Client: The target is an XRE family transcriptional regulator from an unclassified Streptomyces.

Target sequence: MQTQRETTAEARALRDTTEQSIAGIARFLQDTFSQRVVAFIAGIEDPKQVGKWCREQNAPRFDSEMRLRTAYQIFKFIESAENLHTARAWMIGMNPQLDDDSPLQAIASERYKEVMTAARAYLQGDL

Starting minibinder: MKKTVKEFVDEFSKKKGFDEYQKFYLKLVLKQYQNGYSDPDPDDFLPEEEPFVSEAYKEFEKSQ

Predicted complex (target, then binder):
């Protein structure tokens, strides 16, 4: 099914996501993609709200937090098996397994199982 | 007939030879501009407004 390397990377990504604060996740995603892109992932209109999350001036609603944690988990899954540049490129690129949406677009639409399945397929070399 | 942001960005990006990230980012920024969120947050240290966004916005406005 999954390779030994892929399974280890997936477990590590889940652990990292569980251990990291939502403010830390928001900061990481902001530094990786920009504040505007994080707002898109979270399903909110105002990018300035992301900065407030990073500074712990407020917290995202549950649905936004789940989108951000999913983005972080999948990013770390691919990054751990590949590298940061590859993970970023994969997250923003059009993906045929996601009906030509990017993984970020699919996450923003809460298509979490589809994106995780696509990430596993990518690391198995099926993409 | 008026073009959607998506239709405009697809055409503009093809004309300019943009990669997938430039295309995605342009779509996002133009939608945020339409909704009144054009100013960057001071805490966003990622790239300054890219020059192609200003050019694209001017072209998009003309097409409306």
């Amino acid at each position: 099914m999954q390779t030994q390397r892929e399974t280890t990377a997936e477990a590590r990504a889940l652990r990292d996501t569980t251990e990291q604060s939502i403010a830390g996740i928001a900061r990481f995603l902001q530094d990786t993609f920009s504040q505007r892109v994080v707002a898109f992932i979270a399903g909110i209109e105002d990018p300035k709200q992301v900065g407030k999350w990073c500074r712990e001036q407020n917290a995202p609603r549950f649905d936004s937090e789940m989108r951000l944690r999913t983005a972080y988990q999948i990013f770390k899954f691919i990054e751990s098996a590949e590298n940061l540049h590859t993970a970023r490129a994969w997250m923003i690129g059009m993906n045929p397994q996601l009906d030509d949406d990017s993984p970020l677009q699919a996450i923003a639409s809460e298509r979490y199982k589809e994106v995780m399945t696509a990430a596993r397929a990518y690391l198995q070399g099926d993409l | 007939m008026k073009k959607t942001v998506k239709e405009f960005v697809d055409e503009f990006s093809k004309k300019k030879g943009f990669d997938e990230y430039q295309k995605f980012y342009l779509k996002l920024v133009l939608k945020q501009y339409q909704n009144g969120y054009s100013d960057p947050d001071p805490d966003d240290f990622l790239p300054e407004e890219e020059p192609f966004v200003s050019e694209a916005y001017k072209e998009f406005e003309k097409s409306q």

Consultant: All structures and effects discussed here are computed predictions, not experimental measurements.

Client: What does L28I do in the binder's second helix?

Consultant: It is predicted to be tolerated, with no clear gain, so the starting design remains our reference, the best so far. Leucine rests against target R36, V37 and F40. Isoleucine loses R36 but keeps both hydrophobic partners, which may be enough.

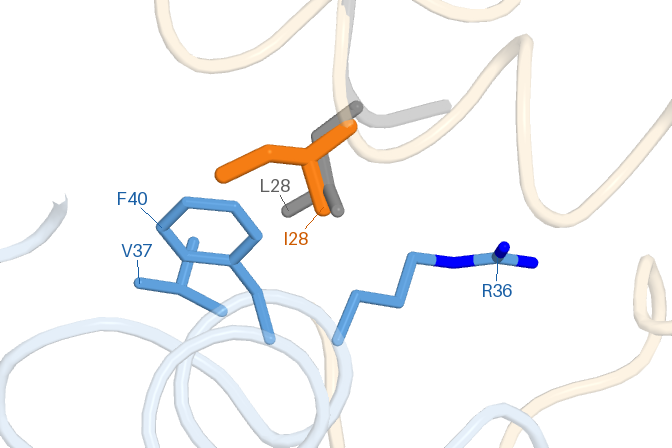
L28I, with the old side chain gray, the new one orange, and target R36, V37 and F40 blue. In every panel, a dashed line is a polar contact in that particular model; only those that persist from model to model count as bonds in the text.

Client: And Y57F, in the third helix?

Consultant: Predicted affinity is essentially unchanged, and the reference stays. Neither ring makes a lasting target contact here, so the hydroxyl seems to matter little at this stage.

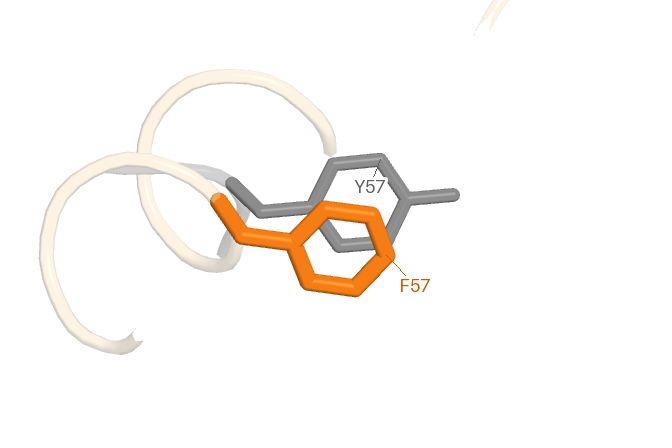
Y57F, with the old binder overlaid on the new pose and no target residue near enough to draw.

Client: What about P40V, in the loop after the second helix?

Consultant: Predicted affinity is much higher, and this candidate becomes the reference. Proline only grazes target R36 and K48, whereas valine settles against Q35, R36 and P47. Neighbouring binder D41 also gains a hydrogen bond to target Q35. A compact, branched side chain probably fills this spot better, and removing proline may let the loop adjust.

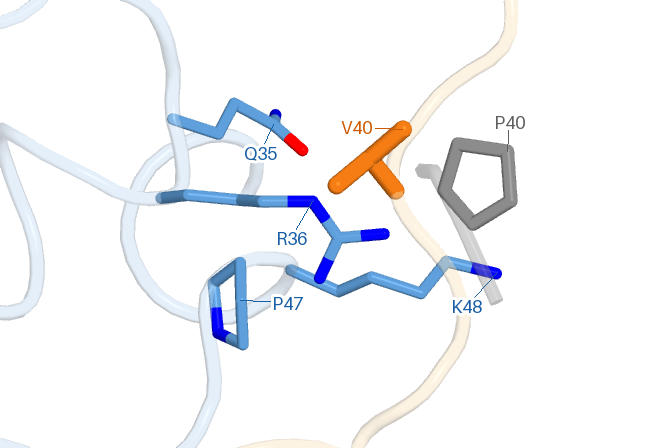
P40V beside target Q35, R36, P47 and K48.

Client: Suppose K3M, L28I, V29A and F45L come together.

Consultant: The predicted effect is positive, and all four enter the reference. Binder position 3 has no stable target contact either way, and L45 gives up phenylalanine's contacts with target D31 and S34. I28 keeps target R36, V37 and F40, while the smaller A29 still touches R36. Binder Y21 gains a hydrogen bond to the backbone of target F33. This candidate alone cannot show which substitution helps.

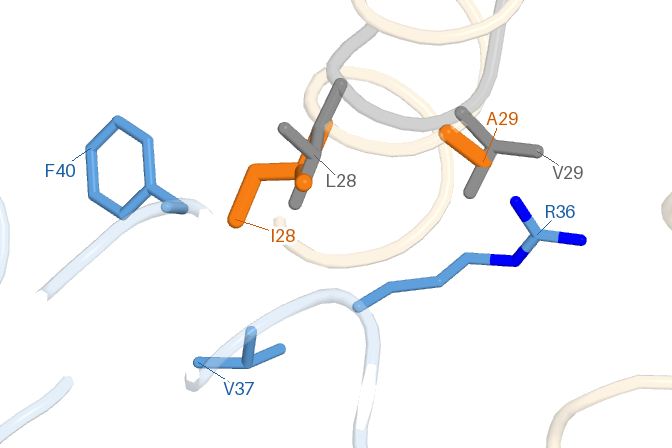
L28I and V29A with target R36, V37 and F40.

Client: How does the loop substitution P42D fare?

Consultant: Its predicted effect is neutral, so it is not kept. Neither proline nor aspartate engages the target consistently, leaving the new charge without an evident partner.

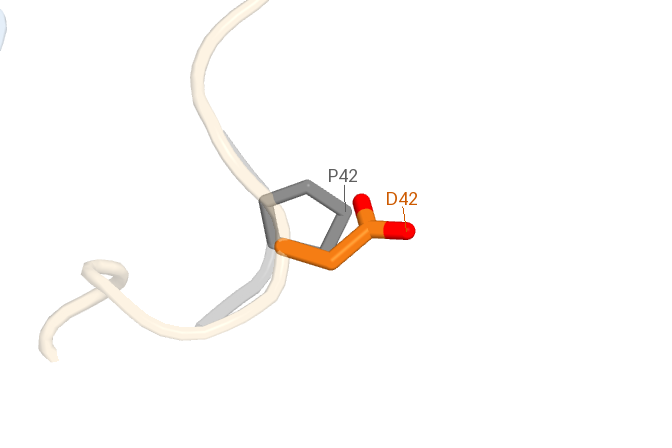
P42D, with no target residue close enough to show.

Client: And D41P, next door?

Consultant: That is predicted to be strongly damaging, so D41 stays. Aspartate forms a salt bridge with target R55, and its backbone hydrogen-bonds to target Q35. Proline merely brushes Q35. It has neither a charge nor a backbone NH, which plausibly explains the loss.

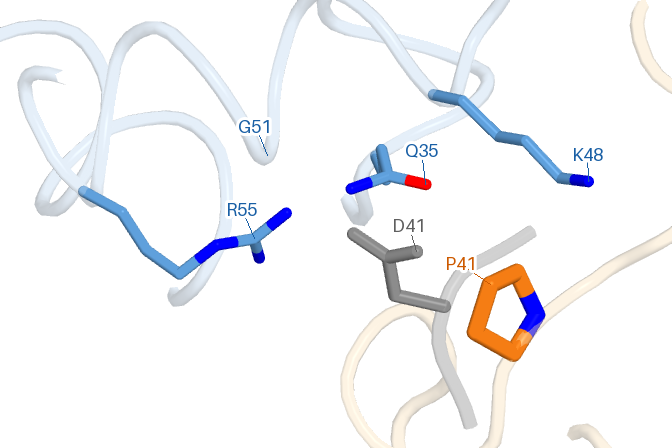
D41P among target Q35, K48, G51 and R55.

Client: What happens with F24Y plus E50I?

Consultant: Predicted affinity is far lower, and the reference stands. There, F24 in the second helix lies against hydrophobic target V37, F40, I92 and L104, while E50 in the third forms a salt bridge with target R36. The candidate has no reliable bound arrangement. Burying a hydroxyl or removing the charge could be responsible, but the two cannot be separated.

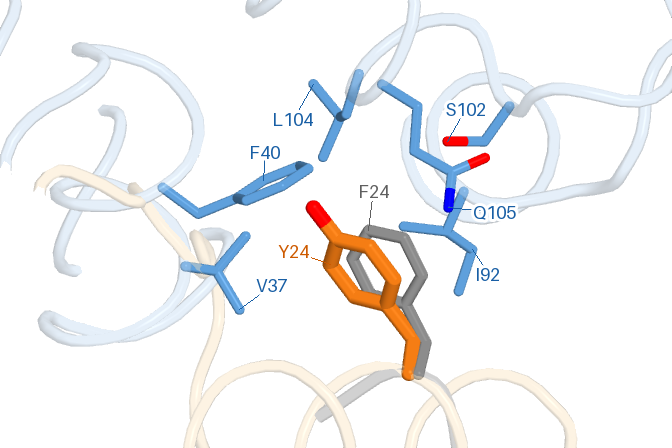
F24Y overlaid on the earlier design's pose, near target V37, F40, I92 and L104.

Client: What about F24M alone?

Consultant: It is predicted to be advantageous and joins the reference. Methionine keeps target V37, I92 and L104 but lets go of F40, while binder Y21 gains a hydrogen bond to target S34 and contact with V37. A flexible, nonpolar chain may let the helix seat better. The binder's E50 salt bridge disappears, suggesting it is dispensable here.

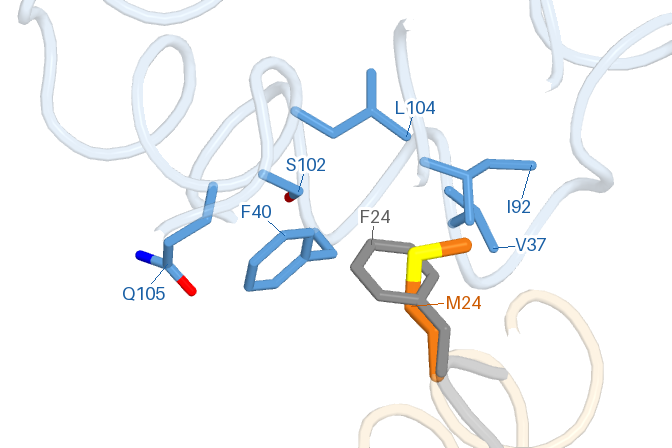
F24M with target V37, F40, I92 and L104.

Client: And I28Y?

Consultant: The predicted effect is strongly negative, so I28 is retained. Isoleucine fits against target R36, V37 and F40, whereas the tyrosine candidate cannot be placed with confidence. Since leucine and isoleucine both suit this site, a large ring with a polar tip is probably too much for it.

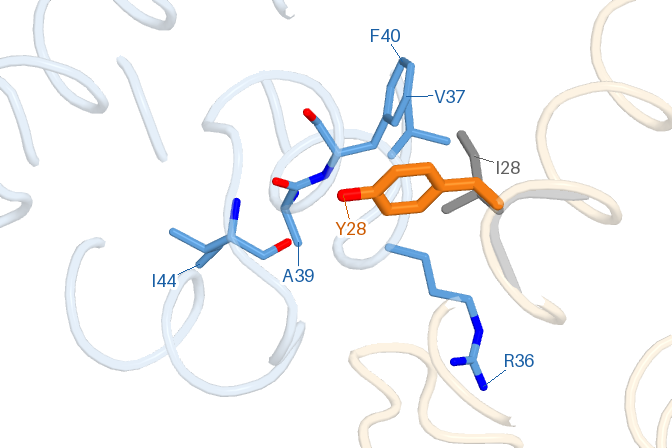
I28Y superimposed on the earlier design's pose, near target R36, V37, A39 and F40.

Client: How do Y21Q and V40Y do together?

Consultant: Predicted affinity is much lower, and neither is kept. Y21, in the second helix, contacts target F33, V37, R88 and I92, with hydrogen bonds to S34 and the F33 backbone. Glutamine manages only a hydrogen bond to R88 and contact with I92. In the loop, Y40 skims target R36 and K48, losing valine's fit against R36 and P47. The binder also shifts, and either substitution could be to blame.

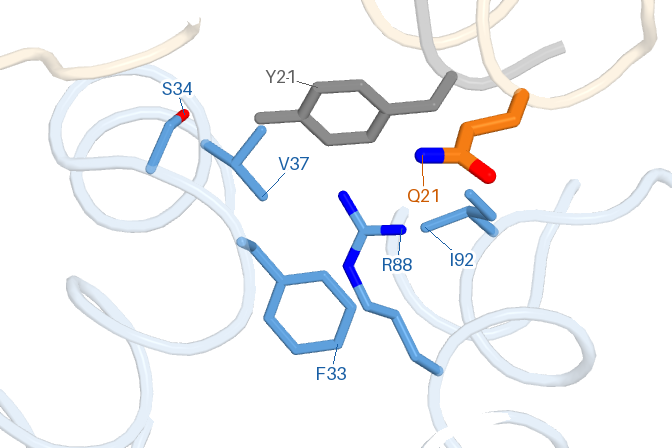
Y21Q beside target F33, S34, V37, R88 and I92.

Client: What about D39E with P51E?

Consultant: This pair has higher predicted affinity and becomes the reference. In the loop, D39 hardly reaches target R36, P47 and K48, but the longer glutamate forms a salt bridge with K48. Binder E50 also regains its bridge to target R36. Position 51, in the third helix, has no lasting contact either way. The K48 pairing is an attractive explanation, though P51E could contribute indirectly.

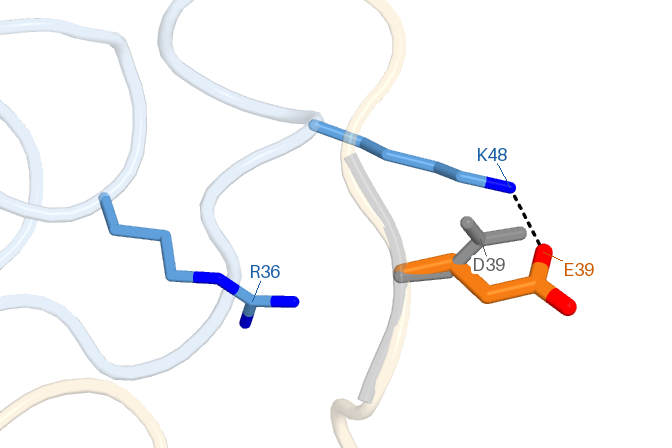
D39E with target R36 and K48.

Client: And Y25V with V40T?

Consultant: The predicted effect is negative, so the reference holds. Y25, in the second helix, leans on target R36, while valine there scarcely reaches V37. T40 keeps target P47 but loses R36, and replaces a methyl with a hydroxyl. Reduced packing around R36 may be the cost, though each substitution's share is unknown.

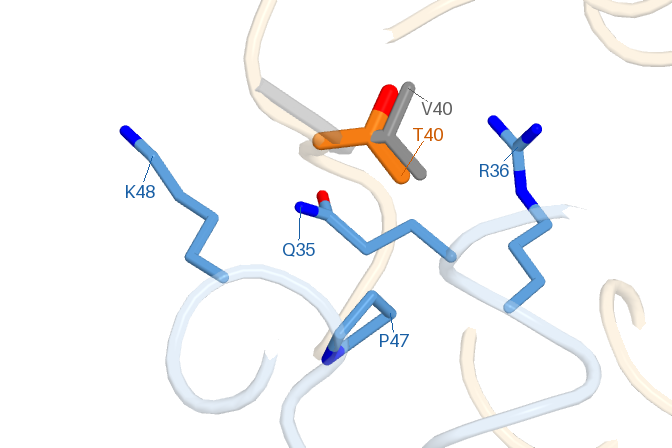
V40T near target Q35, R36, P47 and K48.

Client: What comes of combining E20L, A29Q, Q32Y and E50D?

Consultant: The set is predicted to be severely damaging and is dropped. In the reference, E20 sits loosely by target I92, G93 and M94. The others all meet target R36: A29 touches it, Q32 hydrogen-bonds to its backbone and side chain, and E50 pairs with its charge. No dependable complex emerges for the candidate, so disruption around R36 is only an inference.

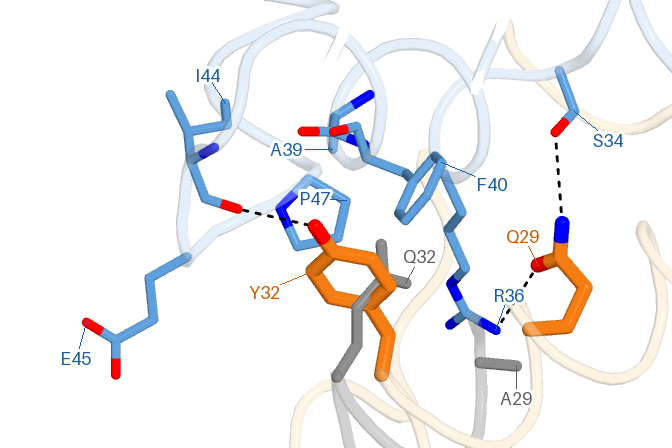
Q32Y and A29Q with target residues including R36, A39, F40 and P47.

Client: What does Y21L do by itself?

Consultant: Predicted affinity is lower, so tyrosine stays. Leucine makes only glancing contact with target R88 and I92, without the hydrogen bonds to F33 and S34. Binder M24 also loses target L104. Hydrophobicity alone seems insufficient where tyrosine supplies reach, a ring and a hydroxyl.

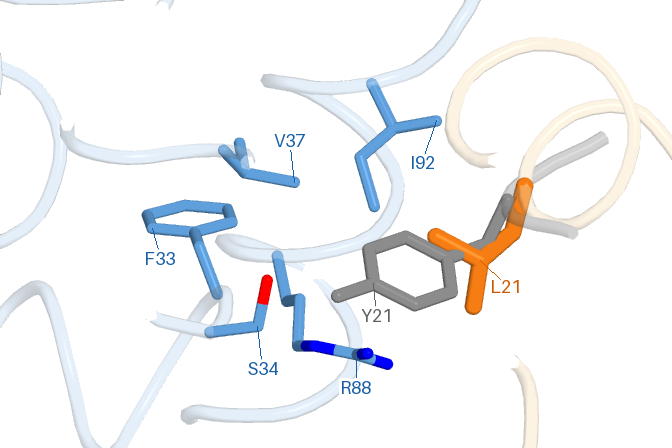
Y21L among target F33, S34, V37, R88 and I92.

Client: And N35Y, in the same helix?

Consultant: It has a large negative predicted effect and is not adopted. Asparagine lies against target E45, while the candidate has no trustworthy placement. The ring may be too bulky, but the contacts do not establish a cause.

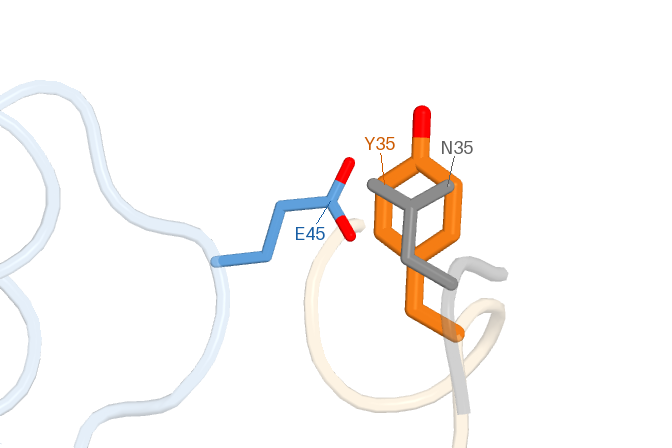
N35Y beside target E45.

Client: What if A29V restores the original valine?

Consultant: Predicted affinity is much lower, so alanine remains. Both touch target R36, so that contact does not explain the difference. However, binder Y21 loses its hydrogen bonds to target F33 and S34 and its contact with V37. The extra bulk may nudge the helix out of position, which would fit V29A having helped earlier.

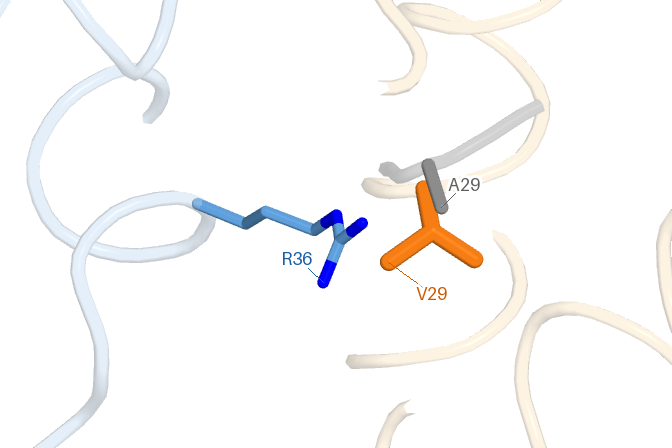
A29V next to target R36.

Client: Which design is best overall?

Consultant: The one carrying K3M, F24M, L28I, V29A, D39E, P40V, F45L and P51E. Its predicted affinity is much higher than the starting design's, and its interface is modelled with confidence.

Its sequence: MKMTVKEFVDEFSKKKGFDEYQKMYLKIALKQYQNGYSEVDPDDLLPEEEEFVSEAYKEFEKSQ

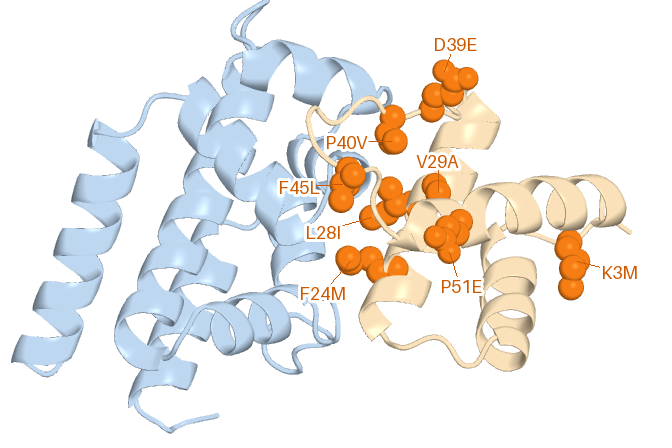
The whole final complex, with the target pale blue, the binder pale orange and side chains that differ from the start as orange spheres.

Client: So what does this target want from a binder?

Consultant: The predictions favor an interface carried by the second helix and the following loop. On the helix, they favor tyrosine at 21 for packing and hydrogen bonds, flexible methionine at 24 against target V37, I92 and L104, isoleucine or leucine at 28, and small alanine at 29.

Target R36 is the modelled hub. Binder Y25, I28, A29 and V40 surround it, Q32, Y57 and the S38 backbone hydrogen-bond to it, and E50 offsets its charge. In the loop, the predictions favor compact valine at 40 and acidic residues facing the target's positive charges: E39 for K48, D41 for R55, and D43 for R27 and R55.

They disfavor tyrosine at binder positions 28 and 35, valine at 29, leucine at 21, and proline at 40 or 41. Substitutions seen only in unfavorable combinations, such as F24Y and Q32Y, deserve caution, but their individual effects remain unresolved.